# Fitting a helical minibinder to an Rrf2 family regulator

A surface rich in arginine and lysine poses a mixed chemical problem: the charged tips favor water or acidic partners, while the hydrocarbon stems can lie against nonpolar groups. This site, on an Rrf2 family transcriptional regulator from Rhodobacterales, combined such residues with helical faces and glycine-containing loops.

Target sequence: MRLTGFSDLSFRVLLFTATKQDKLVTIDEMNEFYSVSRGHLMKVVNALTRSGYLESIRGRSGGLRLARPPEDINLAAVLRETEADFSLVECMRAGNTCKLSPMCRLKSPLNEAMTAFMETLGKYTLEDIILQEYAFAP

Starting binder, 86 residues: GEERERLRARLRQEAHEEFYDENGEEFADMDDELDRLAAEFFRLDEDGDEERAERVAELYFERRKEYNEIFDAEFRVYLRENYGLN

Here is the predicted structure of the unmutated complex.
Amino acid sequence: MRLTGFSDLSFRVLLFTATKQDKLVTIDEMNEFYSVSRGHLMKVVNALTRSGYLESIRGRSGGLRLARPPEDINLAAVLRETEADFSLVECMRAGNTCKLSPMCRLKSPLNEAMTAFMETLGKYTLEDIILQEYAFAP
Amino acid sequence: GEERERLRARLRQEAHEEFYDENGEEFADMDDELDRLAAEFFRLDEDGDEERAERVAELYFERRKEYNEIFDAEFRVYLRENYGLN
């Protein structure tokens, strides 16, 4: 089991930006540091901006900063925004073709596990996981 | 050392926003082109045309680089003339 690449990159973008709160960051900087395509970064940045976690500053290079204090950015909330179809098995997904769905007894234990996962993650904010700036030095 | 560097960075950021507020009209056409390219990228990506979306993203960042070169050159003059900064 793993988070989507989109969710993983979303957390990486927030960490990079939070660590450098005193200055703007850019997609080009994150592209160079993480070696992730600019297109993927564009999609993540757009989603985080629309969700109110990032803001874009007009002018040079579309500079980015956090739109909220890091202590106000809940990790479970971020994940809910970035994992649109957070389903563990086929029968929990859109377009389910499982013939056992009405009688399936696996969904309830998996929903309970997912709830516990999100509750645990919901105890933490971006502030709790901020790295020191030297972690992002070239 | 470090606190002085943070305060200097904050001053430069404030000057940057001031410069853009006072001179942003000069960059309006380039801003509009960048907005159009970004919108085209998201449209192509939503349509599943990953190849064209990537080409538009590359063009967007090429235009962004051109924008930044012009902006940085003018901002450097602004900092020197208005703040005595380099």

All structures and binding changes described here came from computation, not experiment. Each mutant was made from, and compared with, the current lead, initially the starting binder; substitutions were kept only when a mutant took the lead. Target residues are always identified as such, and all others belong to the binder.

## D35->W

D35->W was predicted to weaken binding. D35, in helix 1, had made no steady target contact, and the mutant could not be docked reliably. The contacts therefore left the cost of this bulky indole unexplained.

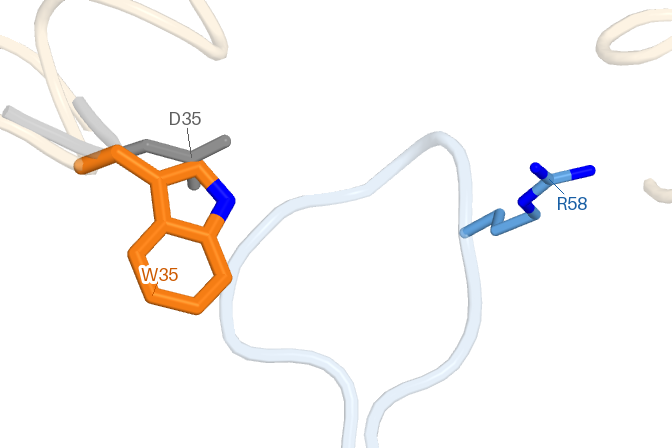
D35->W near target R58, with the old side chain gray, the new one orange and target residues blue. Here and below, any dashes link polar atoms that lie close in one sampled model; only those that persist from model to model count as bonds in the text.

## F41->Y/E58->G/F61->Y

Predicted binding fell sharply, and the binder's placement became uncertain. F41 in helix 1 had rested against target G39, M42 and K43, and F61 in helix 2 against target I27, R38 and M42; E58 had no steady partner. Burying hydroxyls or loosening helix 2 with glycine could each have been costly.

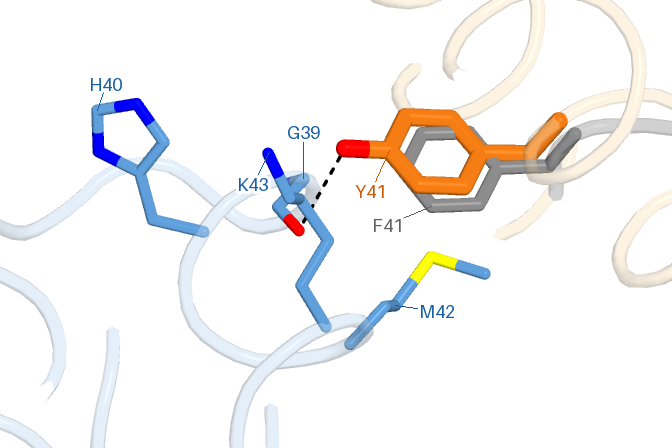
F41->Y with target G39, H40, M42 and K43.

## A9->G/A57->L/F71->Y

This mutant was predicted to strengthen binding greatly and became the current lead. In helix 2, A57 had only grazed target G39 and M42, whereas leucine packed against target R38 and M42. Y71 kept the phenylalanine's contact with target R60 and added target G59. G9 gave up a faint touch on target D22, while D31 and D35 engaged target R58. Fuller packing was a plausible cause, although no substitution could be credited alone.

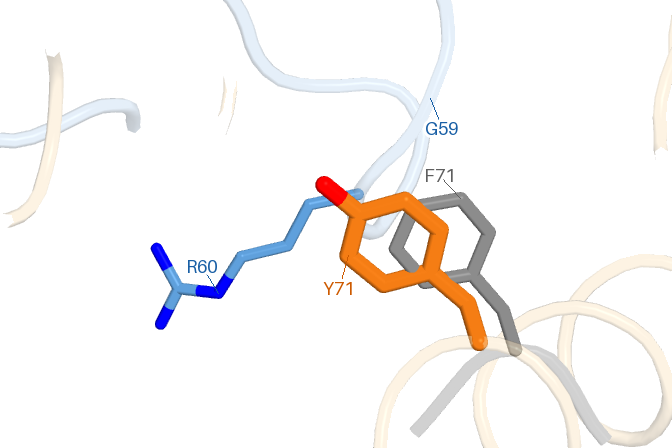
F71->Y with target G59 and R60.

## D31->Q/F42->R/F61->L

A large loss of binding was predicted, with no dependable model of the complex. The substitutions removed the charge that paired D31 with target R58, the F42 ring lying on target M42, K43 and N46, and the F61 ring. An arginine beside target K43 may also have introduced repulsion.

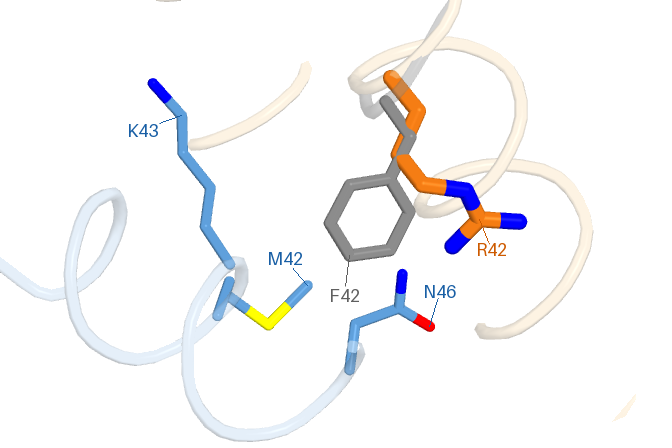
F42->R, overlaid on the earlier design's pose, with target M42, K43 and N46.

## D49->E

Lengthening this loop residue left predicted binding essentially unchanged. Neither acid made steady contact with the target, and the charge was preserved.

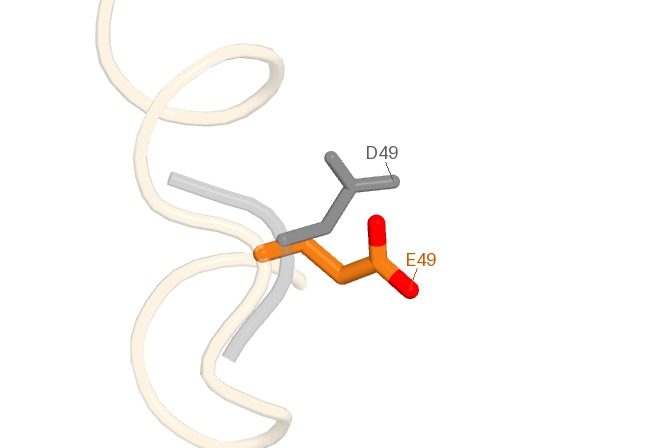
D49->E, with no target residue close enough to draw.

## Y20->F/D31->W/F41->N

Binding was predicted to weaken severely, and no trustworthy pose emerged. Y20, in helix 1, had lain against target R58 and G59 and now lacked its hydroxyl. The mutant also gave up D31's charge and the F41 ring, so the damage could not be assigned to one position.

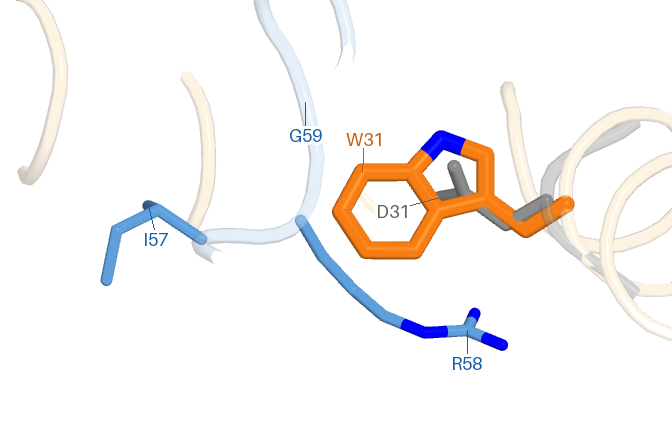
D31->W, overlaid on the earlier design's pose, with target I57, R58 and G59.

## A38->Q

A38->Q made little difference to predicted binding. Glutamine reached from helix 1 to pack on target M42, which alanine had only brushed. However, F41 lost target G39 and L57 lost target M42, suggesting that contact had merely been redistributed.

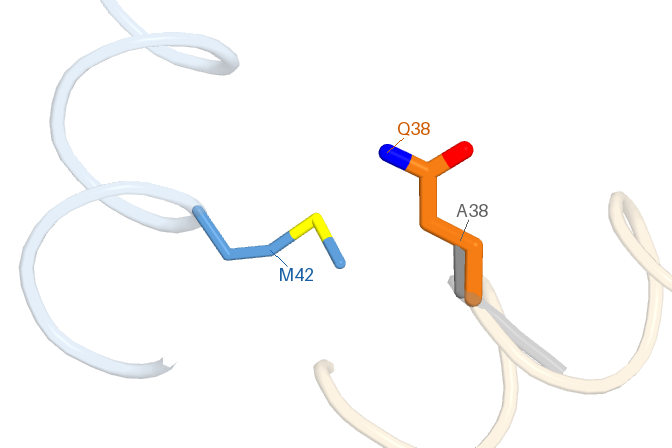
A38->Q with target M42.

## Y60->W

The larger ring was predicted to weaken binding. Both tyrosine and tryptophan packed from helix 2 against target M42, so the indole found no new partner, while D31 stopped packing on target R58. The extra bulk may have shifted the fit.

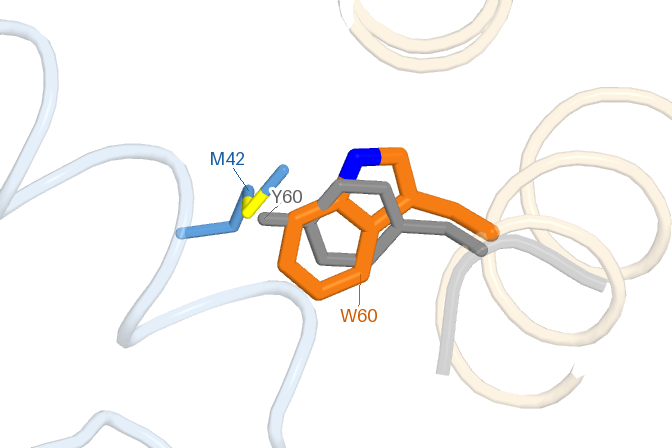
Y60->W with target M42.

## Y20->Q/D32->E/F61->Y

The prediction here was much weaker binding. Q20 scarcely reached target R58 and G59, and E32 lost the aspartate's salt bridge to target R58. Y61 held target R38 and M42 but released target I27 and D28. New hydrogen bonds from R64 and N68 to the target loop apparently could not compensate.

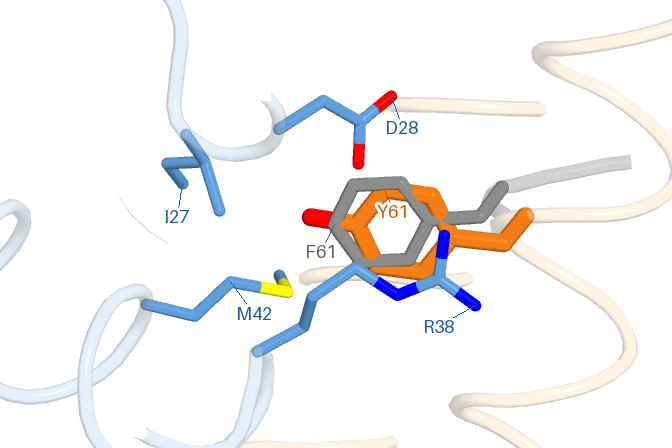
F61->Y with target I27, D28, R38 and M42.

## Y20->Q/F61->S/Y71->E

These substitutions were predicted to weaken binding drastically, leaving the docking unresolved. Y20 and Y71 had covered the target loop from R58 to R60, and F61 the patch around target I27. Smaller polar side chains probably could not replace that broad aromatic surface, even with an acid offered to target R60.

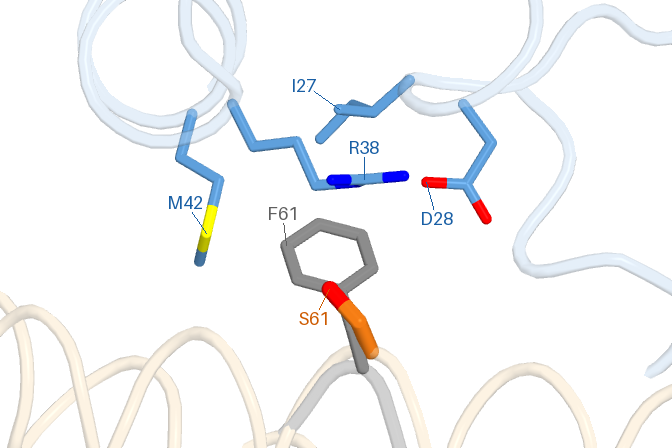
F61->S with target I27, D28, R38 and M42.

## Q13->T/F41->Y/D72->Y

Computed binding stayed about level. T13 was as marginal as the glutamine had been. Y41 kept target M42 but lost target G39 and K43, while Y72 traded a slight contact with target R60 for a hydrogen bond to target S61. Tyrosine at 41 was thus tolerable, at least in this company.

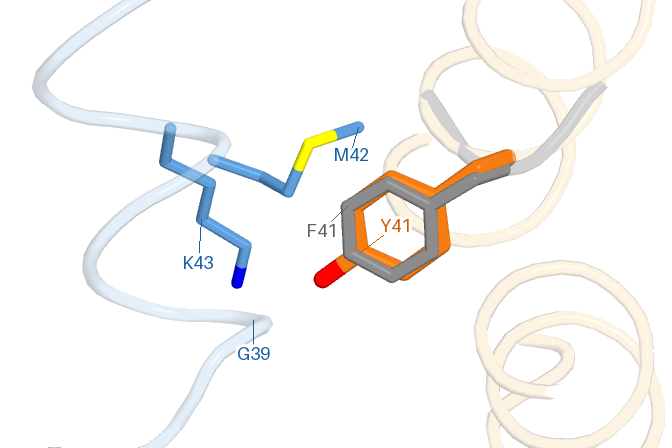
F41->Y with target G39, M42 and K43.

## Q13->V/F61->Y/Y67->S

Weaker binding was predicted for this mutant. V13 packed on target L24, and R10 paired with target D22. Against that, Y61 retained only target R38, S67 lost the tyrosine's contact with target G59, and D31 and D35 released target R58. Tyrosine at 61 had again left target I27, hinting that its hydroxyl suited that nonpolar neighbor poorly.

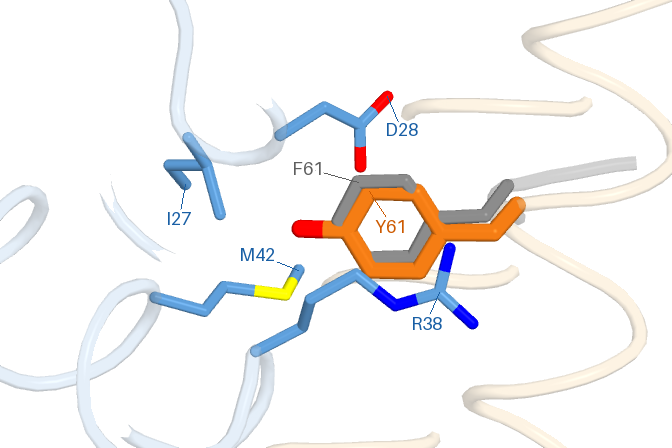
F61->Y with target I27, D28, R38 and M42.

## E69->A

Removing this helix 2 acid had no appreciable effect on predicted binding. Neither side chain held the target. Neighboring N68 gained a hydrogen bond to target S61, without evident benefit.

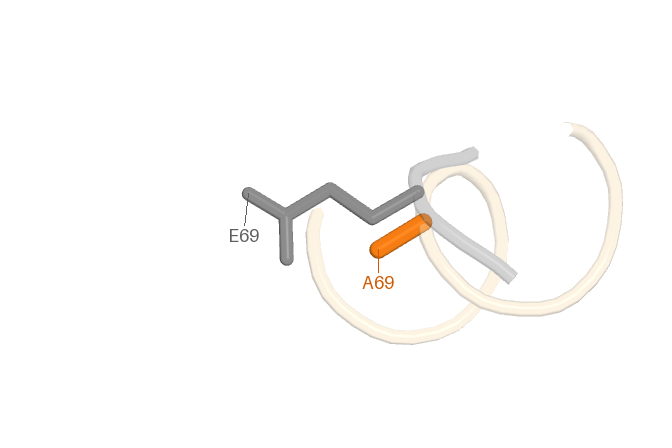
E69->A, with no target residue within drawing range.

## A38->V

With valine at 38, predicted binding barely moved. Like glutamine, it packed on target M42 while F41 lost target G39. Y71 also gained a hydrogen bond to the backbone of target G59, but added size at 38 again brought no net return.

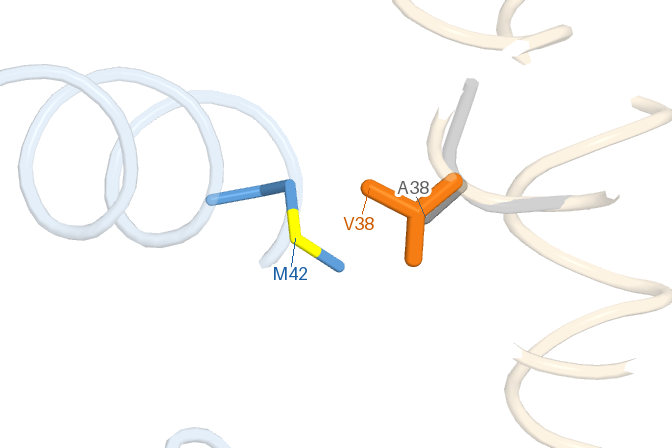
A38->V with target M42.

## Q13->I

Q13->I was predicted to strengthen binding, and this mutant became the current lead. Glutamine had only skimmed target L24 and R65; isoleucine packed from helix 1 against target D22, K23 and L24. R10 formed a salt bridge with target D22, and H16 met target I57. A branched hydrocarbon probably suited the leucine and the nonpolar parts of that loop, enough to outweigh the loss of the D31 and D35 salt bridges to target R58.

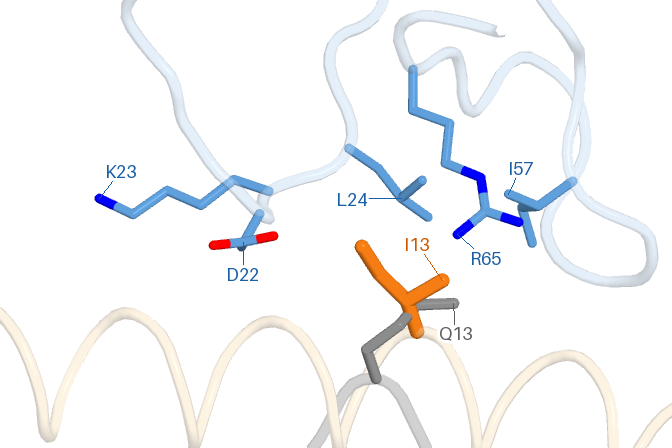
Q13->I with target D22, K23, L24, I57 and R65.

## N68->D

This small change in helix 2 was predicted to weaken binding. Asparagine had packed on target R60 and S61 and hydrogen-bonded to the serine's backbone. Aspartate gained a salt bridge to target R60 but lost target S61, perhaps because a carboxylate cannot donate a hydrogen bond. H16 also lost its packing, and D21 its salt bridge to target R58.

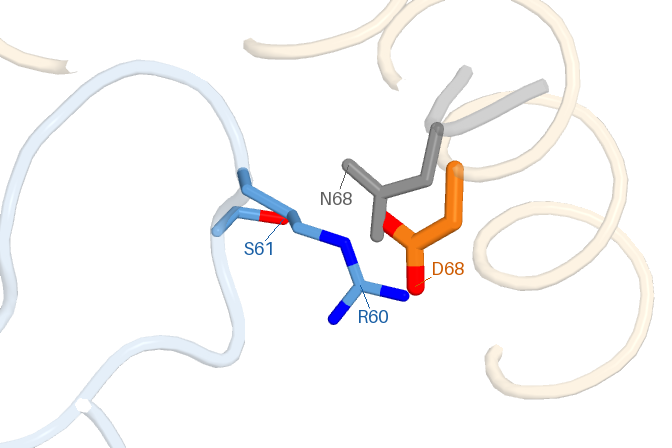
N68->D with target R60 and S61.

## Y20->N/D32->A/A38->Q

Predicted binding declined. N20 still touched target R58 but no longer covered target G59, and D21 lost its salt bridge. Position 32 had no steady partner before or after, and Q38 only grazed target M42 and N46. Since A38->Q had been neutral alone, the missing ring was the likeliest cause.

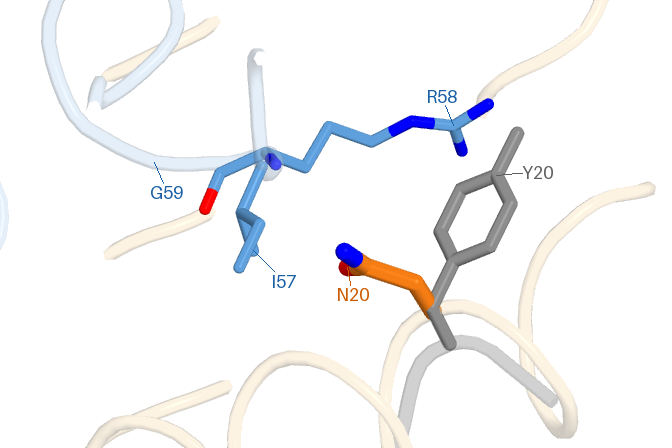
Y20->N with target I57, R58 and G59.

## H16->R/Y20->N/F42->L

Together these were predicted to weaken binding substantially. H16 had packed on target I57 and R60, whereas R16 brought a like charge close to that arginine. N20 made no steady contact, and L42 kept target K43 and N46 but lost target M42. Salt bridges from D32 and D35 to target R58 did not rescue the mutant.

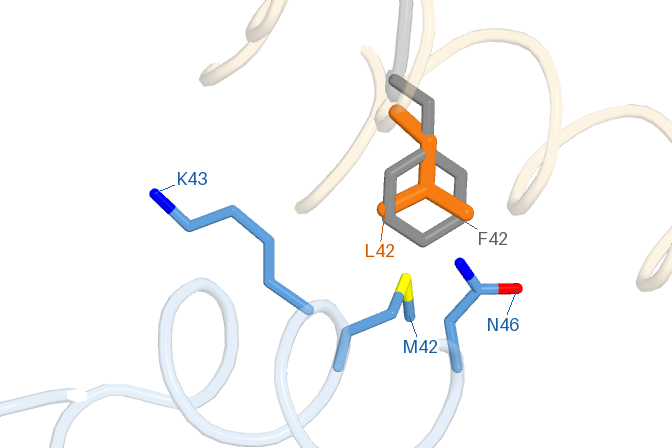
F42->L with target M42, K43 and N46.

## E17->I/A38->Q/F42->L

A drop in binding was predicted. E17 had formed a salt bridge with target R65, while isoleucine merely brushed target I57. L42 again fell short of target M42, although Q38 packed there. Either the lost charge pair or the lost ring could have been responsible.

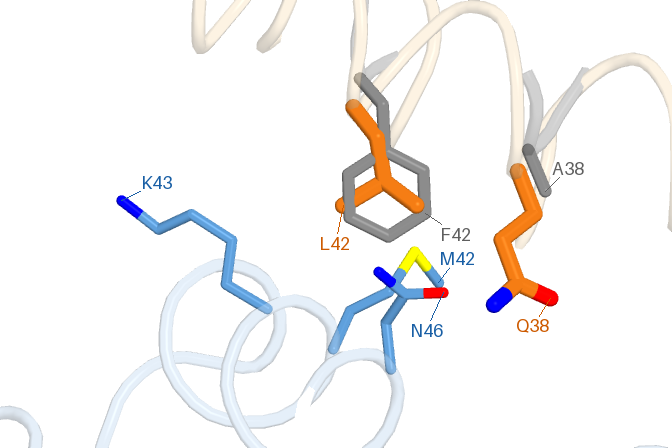
F42->L and A38->Q with target M42, K43 and N46.

## What this target wants from a binder

The best design carried A9->G/Q13->I/A57->L/F71->Y. It had a confidently modelled interface and was predicted to bind far more strongly than the starting binder.

Final sequence: GEERERLRGRLRIEAHEEFYDENGEEFADMDDELDRLAAEFFRLDEDGDEERAERVLELYFERRKEYNEIYDAEFRVYLRENYGLN

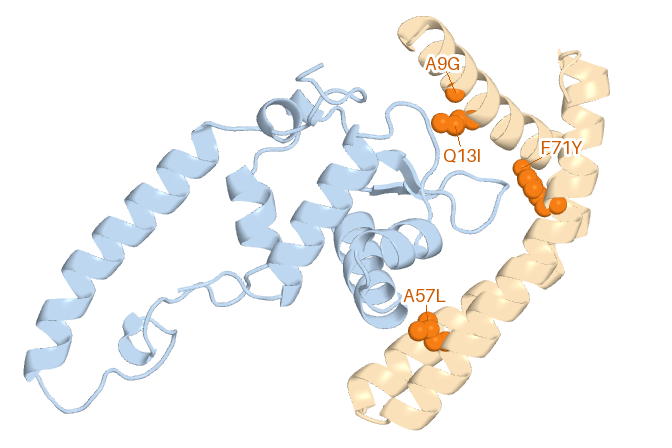
The final complex, with the target pale blue, the binder pale orange and side chains that differ from the start as orange spheres.

The predictions favored nonpolar cover for the target helices around I27, R38, M42 and K43, supplied by the binder's F41, F42, L57, Y60 and F61. Along the target loop from R58 to S61, they favored tyrosines at binder positions 20, 67 and 71, alongside H16 and N68. Most of these preferences came from combined substitutions. The evidence was cleanest for isoleucine at 13 against the target's D22 to L24 loop, asparagine over aspartate at 68, and tyrosine over tryptophan at 60.

Charged partners accompanied this packing: binder R10, E17, D21, D45 and D72 paired with target D22, R65, R58, K43 and R60, respectively. Yet an added salt bridge did not guarantee stronger predicted binding. The predictions argued against tryptophan at 35 and, less directly, against losing the rings at 20 and 42, replacing F61, or placing arginine beside the target's positive charges. The changes tried at 38, 49 and 69 offered little either way.